Substitutions in a minibinder against an Actinomycetes transcriptional regulator

The target was a transcriptional regulator from Actinomycetes, or possibly one domain of it: MTEQRIRFRDLKHYETVEDLDELTGPAHGTVTLPVSVFWSGVTRTFDLDNPSHRAQVYSSVLTNGYGPQMREFVNRDRFIEDWSRLRLDQRIVDLWTSRHPVLAGIEREW

The starting minibinder had 90 residues: SRKIRRLKRVYKRVFKDYLKKKNIKINLDDLMEEVDEILGPGLNAEEYANYFKDYAASFILAYSPKKDPQELYKKYEKEILEILASDDDD

A model of the two together, with the target as the first chain:
Amino acid sequence: MTEQRIRFRDLKHYETVEDLDELTGPAHGTVTLPVSVFWSGVTRTFDLDNPSHRAQVYSSVLTNGYGPQMREFVNRDRFIEDWSRLRLDQRIVDLWTSRHPVLAGIEREW
Amino acid sequence: SRKIRRLKRVYKRVFKDYLKKKNIKINLDDLMEEVDEILGPGLNAEEYANYFKDYAASFILAYSPKKDPQELYKKYEKEILEILASDDDD
């Protein structure tokens, strides 16, 4: 069973936006994520006023989404507020901090 | 926590059956370990369930793009919801 292999995260293609100001998603209220962004058979509707839900939304969008979903679902100020505690693959963290200096200055909890 | 241990047992059984049925050549223990590494500590059971399903599905699709695991979740959704709704305090 044990053999050398590529990590699953190595198969992912991640992207970011050119400027955080492109992130014009809602700061409050409920959102429903499309299946392509959040893979759950239970629910895809989240309350952005619940910090745990909001973190899940941003994590799923950065992991599974591309520019259009990021611009539609992520709010710049709430995202920066949450950045330190988002549960993200390190490759996402490296990509976004290398492109966006404001994020690079935030000490992450993980 | 006790709820998270129960969730992991359900996911392991459910994903093992799914991968075998769809002939997807993934080492399930490696998949679960890699997902848990990303998730880190401190999640409650509901958060764990949502994050785990999302990342596991994402990685399965990256490995085998045409094999959508959502039908799998629907088959076991009731069992997962019962665990989340239980009064267990672990």

All structures and binding effects described here were predicted by computation, and none was measured experimentally.

Trial 1 made I26R/E47Q in the starting design, the initial template. The binder's loop residue I26 lay against target F8, and its E47, in helix 3, hydrogen-bonded to target S52. The pair greatly weakened the predicted association, leaving no reliable placement for the binder. A charge beside the phenyl ring may have been costly, but the substitutions were not separated.

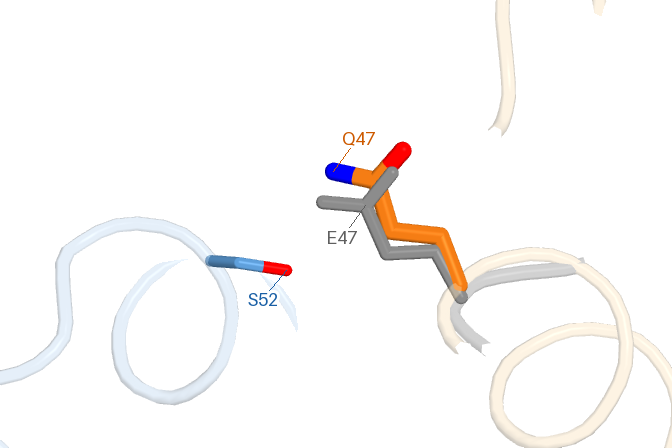
E47Q near target S52, overlaid on the template's pose, with the old side chain gray, the new one orange and the target blue. These views use one predicted model apiece and draw its polar contacts as dashes; the description keeps to bonds found in a majority of the models.

Trial 2 was L39R/Y51K. Binder L39, in helix 2, hydrogen-bonded through its backbone to target R87, while Y51, in helix 3, rested on target Q56, S59 and R87 and bonded to the Q56 backbone. The computed verdict was a large loss, with no convincing complex. Placing positive charges near the target's R87 was a plausible cause.

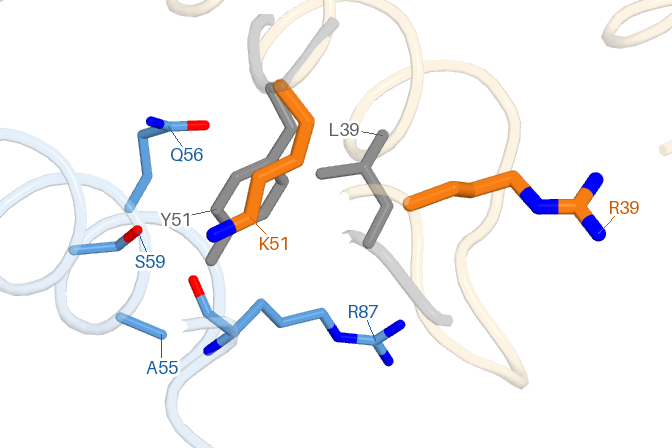
L39R/Y51K overlaid on the template's pose, with target A55, Q56, S59 and R87.

Trial 3 introduced K67F at a binder loop position that had no persistent contact with the target. The modelled binding was stronger than in the template, and F67 was carried forward. The phenylalanine made no lasting contact either. Elsewhere, binder D54 gained packing against target W39, and binder E47 lost its packing against target S52. These small shifts did not readily explain the gain.

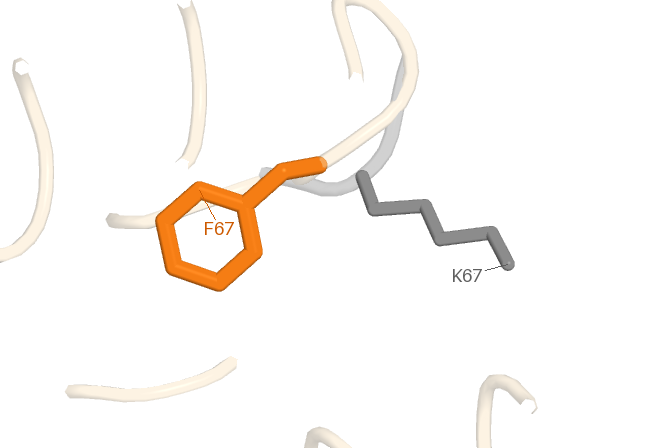
K67F, with no target residue near enough to be drawn.

Trial 4, Y51F, removed only the hydroxyl through which the binder's tyrosine bonded to the backbone of target Q56. The predicted interaction was greatly weakened, and the binder could not be placed with confidence. Since the ring remained, the hydroxyl and its hydrogen bond were probably important for seating helix 3.

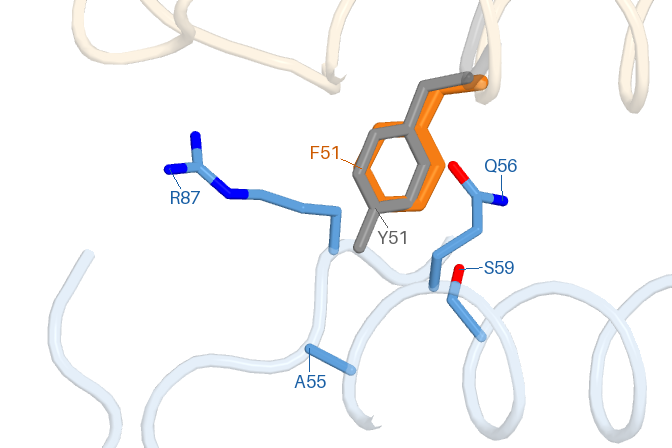
Y51F superposed on the template's pose, beside target A55, Q56, S59 and R87.

Trial 5 put D30H/L31K into helix 2, where D30 only grazed target R5 and F8, and L31 sat against that same F8. The prediction was a severe impairment, without a well-defined binding mode. Lysine would be a poor substitute for leucine against an aromatic ring, although the histidine may have contributed.

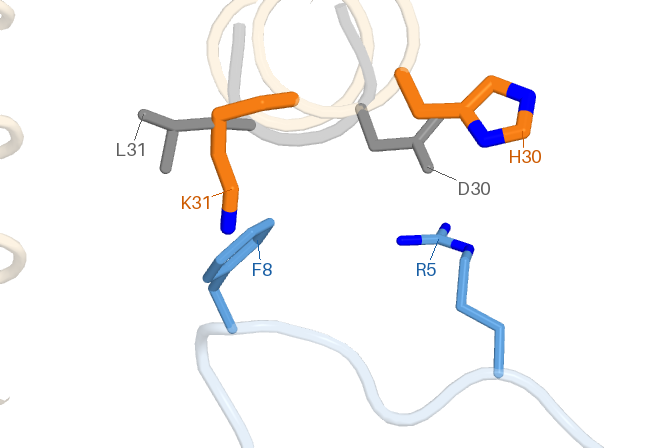
D30H/L31K overlaid on the template's pose, with target R5 and F8.

Trial 6 combined E34G/N50L/Q70E. Binder E34 lay along target R7, F8 and R9, bonding to the backbone of the latter two and forming a salt bridge with R9. Binder N50 touched target F38 and bonded to S40, while Q70, in helix 4, touched target V35 and bonded to the W39 backbone. Together the substitutions sharply weakened the modelled association, and no dependable complex emerged. Each altered a hydrogen-bonding side chain, and glycine could also have loosened helix 2, so the blame could not be assigned.

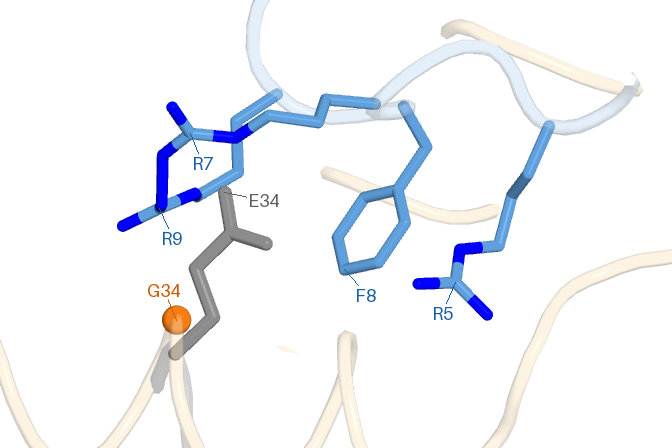
E34G with target R5, R7, F8 and R9.

Trial 7 made K53W/D54N/A57F along helix 3. Binder K53 had bonded to target S40, binder D54 had touched target F38 and W39 and bonded to S60, and binder A57 had rested on target W39. The computed verdict was a gain, and all three entered the template. W53 merely brushed target W39, S40 and G41, whereas F57 lay against the target's W39. N54 retained its contacts with target F38 and S60 and added hydrogen bonds to target N64 and the W39 backbone. Either these bonds or the added aromatic surface could have helped.

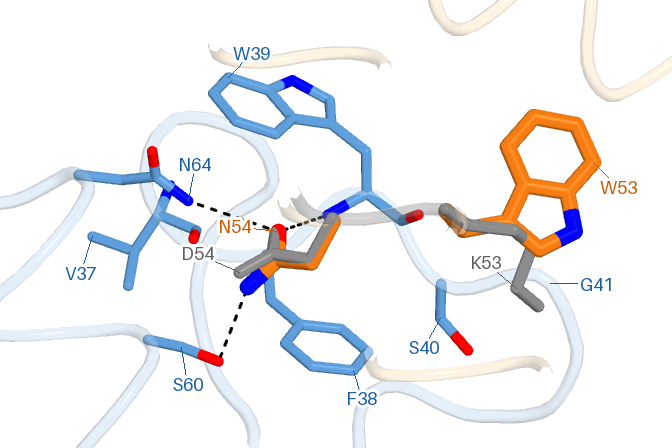
K53W and D54N with target F38, W39, S40, G41, S60 and N64.

Trial 8 was L31Y/I38S/N50L. Binder L31 contacted target F8, binder I38 contacted target L88 and D89, and binder N50 now touched target F38 and V42 while bonding to S40 and Q56. Predicted binding was far weaker than in the template, with no trustworthy pose. Serine offered less nonpolar surface, leucine could not form side-chain hydrogen bonds, and tyrosine needed more room; any of these might have been responsible.

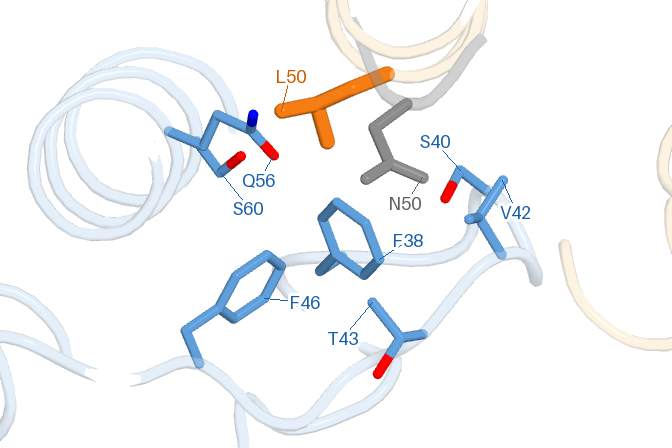
N50L with target residues including F38, S40, V42 and Q56.

Trial 9 introduced Y55E in helix 3. The tyrosine had leaned on target T63 and hydrogen-bonded both to it and to the backbone of target R87. The modelled interaction was weakened. E55 scarcely reached the target's T63, binder N54 and S58 lost their bonds to target N64, and binder Y73 no longer packed against target S40. The tyrosine's length and ring probably helped hold neighbouring contacts in register.

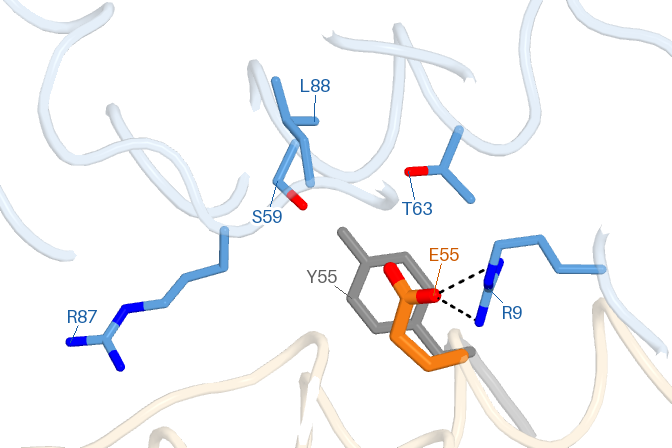
Y55E with target R9, S59, T63, R87 and L88.

Trial 10 paired E37R with the reversion N54D. Binder E37, in helix 2, had formed a salt bridge with target R9, and binder N54 had bonded to target W39, S60 and N64. The prediction was an improvement, and E37R/N54D was kept. D54 nestled against target F38, W39 and S40, bonding to the backbone of the latter two, a natural arrangement for a carboxylate facing backbone amides. R37, however, sat near the like-charged target R5, while binder E34 lost its bonds to the target backbone and approached target D89. On contacts alone, the aspartate looked the likelier benefit.

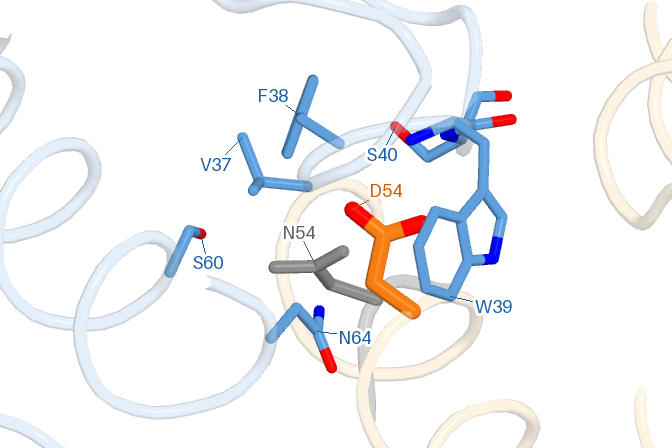
N54D with target V37, F38, W39, S40, S60 and N64.

Trial 11 made R37E/Y51M/P65K. Binder R37 lay near target R5, binder Y51 still engaged target Q56, S59 and R87, and the binder's loop residue P65 had no stable contact. Relative to the template, the set weakened the predicted association. E37 formed salt bridges with target R7 and R9, and binder E34 recovered its backbone bonds. M51 still touched target Q56 and R87 but lost the hydrogen bond and the contact with target S59, a possible cost that this trial could not isolate.

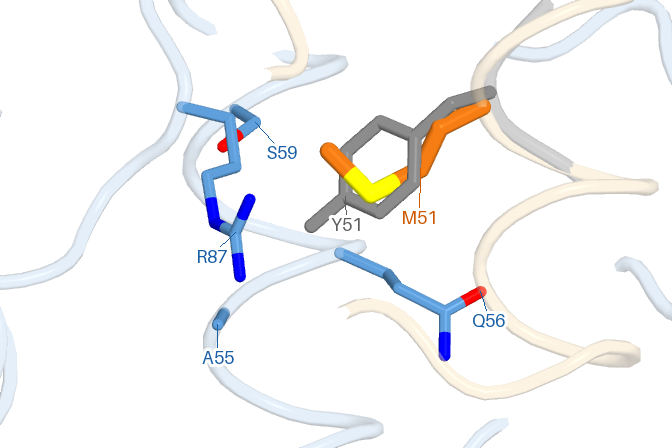
Y51M with target A55, Q56, S59 and R87.

Trial 12 tested R37E alone, removing the positive charge near target R5. The computed verdict was a loss. Yet E37 regained its salt bridge with target R9, binder E34 bonded again to the backbone of target F8 and R9, and binder D54 bonded to target S60. Arginine was therefore preferred here for reasons the contacts did not reveal, and the gain in trial 10 could not simply be credited to the aspartate.

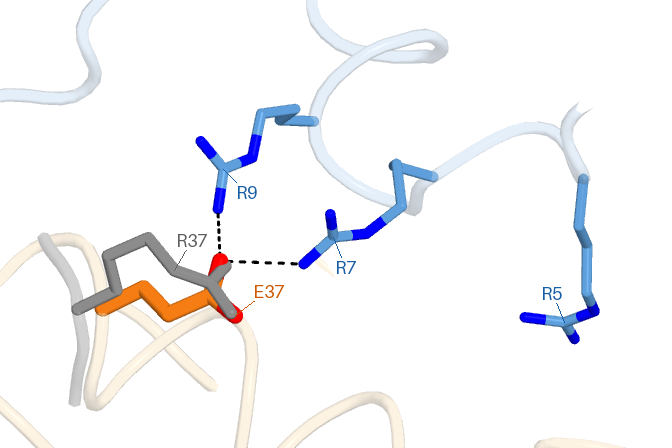
R37E with target R5, R7 and R9.

Trial 13 was D30E/L39F/Y51F. In this template binder D30 formed a salt bridge with target R5, and binder L39 and Y51 both met target R87, the tyrosine also bonding to the target's Q56 backbone. Modelled binding was much weaker than in the template, and the binder's position was uncertain. Judging from trial 4, losing the hydroxyl could have been enough.

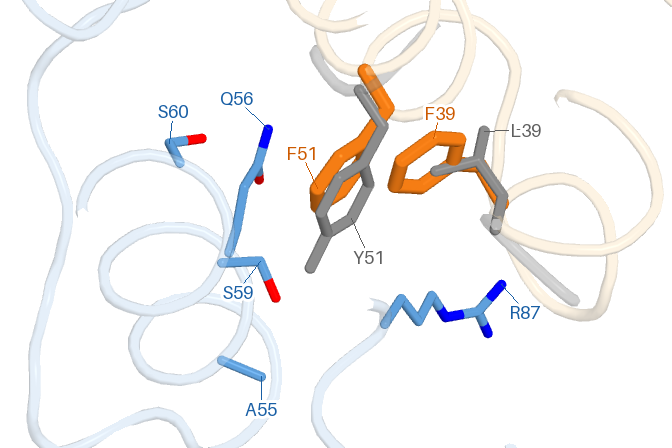
L39F and Y51F with target A55, Q56, S59, S60 and R87.

Trial 14, L31K/L43Q/L61D, replaced binder leucines that rested on target F8, R87 and W39, respectively. The predicted interaction was severely weakened, and no credible complex remained. The likely cost was exchanging nonpolar packing for polar groups that prefer water, though no single position could be held responsible.

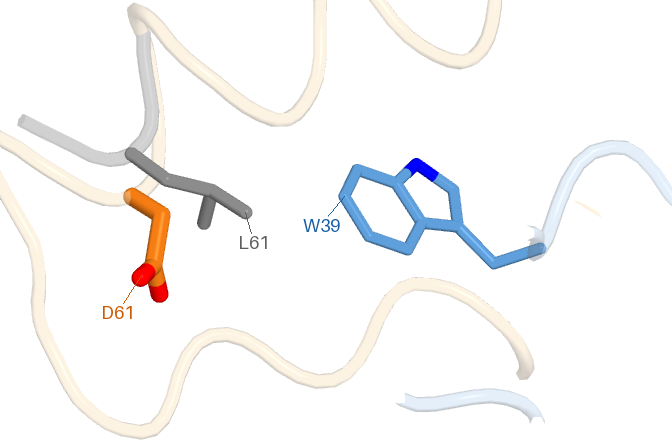
L61D superposed on the template's pose, beside target W39.

Trial 15 introduced I38F where helix 2 met target L88 and D89. The prediction was a large impairment, with no settled binding mode. Because both side chains are hydrophobic, shape was the probable issue: a rigid ring may not have fitted the space occupied by isoleucine.

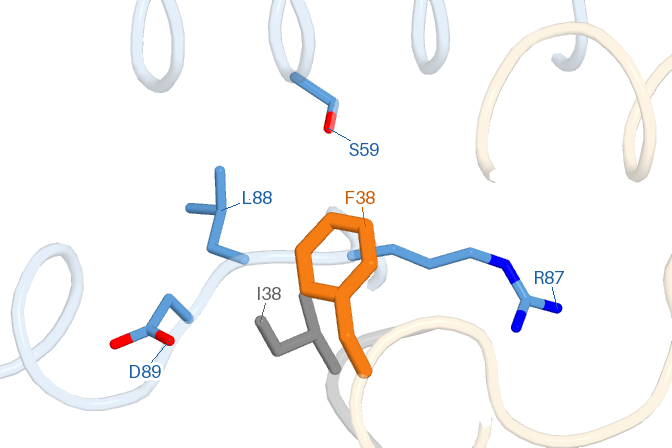
I38F with target S59, R87, L88 and D89.

Trial 16 made the reversion F57A, removing a binder ring that lay against target W39. This strengthened the predicted association, and the variant became the template. Alanine still touched the tryptophan, binder S58 now did too, and binder A62 gained contact with target K12. The smaller side chain probably let helix 3 settle closer, suggesting that F57 had been a passenger in trial 7.

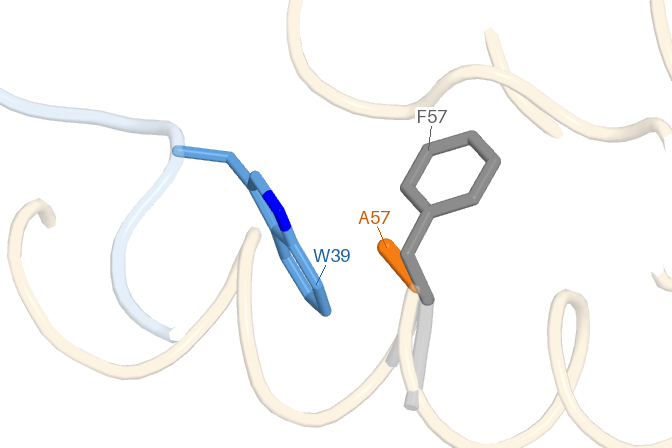
F57A with target W39.

Trial 17 was Y51T, shortening the binder side chain that spanned target Q56, S59 and R87. The computed verdict was a loss. T51 made no consistent contact, and although binder N50 gained a bond to target Q56, binder D30 and P41 lost their packing against target R5 and W110, respectively. Threonine was presumably too short to put its hydroxyl where tyrosine did. The contacts left unexplained why phenylalanine, in an earlier template, had cost more.

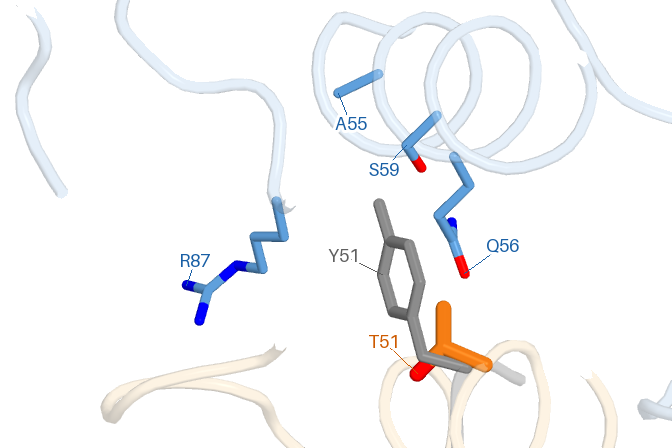
Y51T with target A55, Q56, S59 and R87.

Trial 18 made Y73Q in helix 4, where the tyrosine covered target S40 and bonded to the backbone of target G41. Predicted binding was far weaker than in the template. Q73 bonded to the target's S40 backbone instead. Binder D54 and Q70 lost their packing against target W39, although binder W53 gained some, and binder R37 came near the like-charged target R9. The tyrosine probably braced this target loop in a way that flexible glutamine could not.

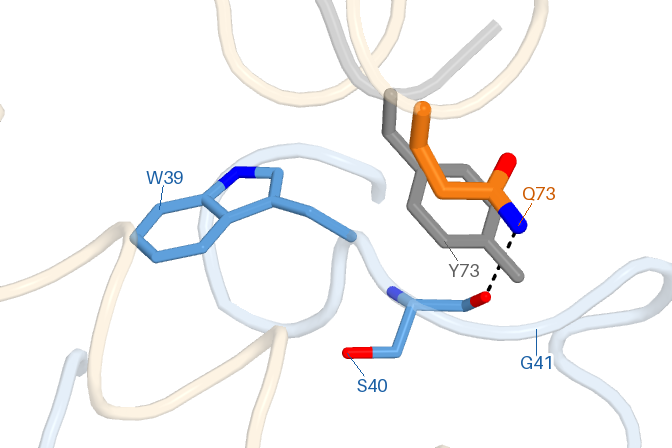
Y73Q with target W39, S40 and G41.

The best design came from trial 16 and differed from the start by E37R/K53W/K67F. It was predicted to bind far better than the starting design, with a confidently modelled interface. Its sequence was: SRKIRRLKRVYKRVFKDYLKKKNIKINLDDLMEEVDRILGPGLNAEEYANYFWDYAASFILAYSPKFDPQELYKKYEKEILEILASDDDD

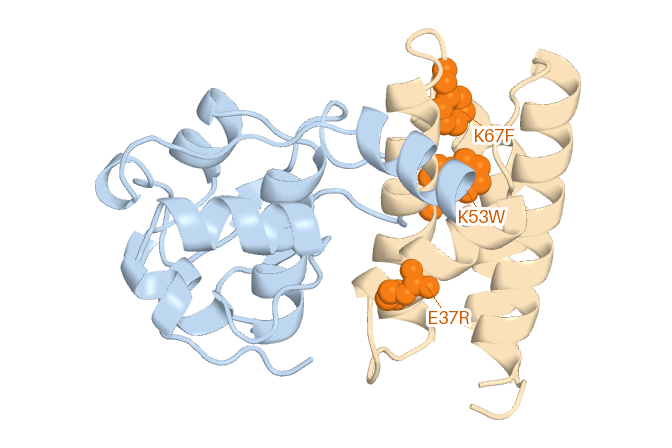
The whole final complex, with the target pale blue, the binder pale orange and the side chains of E37R/K53W/K67F as orange spheres.

The predictions favored an interface centred on binder helix 3, with tyrosine at 51 reaching target Q56, S59 and R87, and tyrosine at 55 reaching target T63 and the R87 backbone. Around the target loop from F38 to G41, they favored a small side chain at binder position 57 and tyrosine at 73. The best design also offered that loop a hydrogen-bonding D54 and N50 and a nonpolar L61 and W53, none of which was tested alone.

On binder helix 2, the predictions preferred isoleucine to a bulkier ring at 38, against target L88 and D89. Combined substitutions suggested keeping leucine at 31 for target F8 and glutamate at 34 for target R9. Binder R37 and F67 were each favored without a clear structural reason. The changes to avoid were replacing the interface tyrosines, even with phenylalanine at 51, crowding target W39, and probably putting charges in place of the leucines that covered the target's aromatic rings.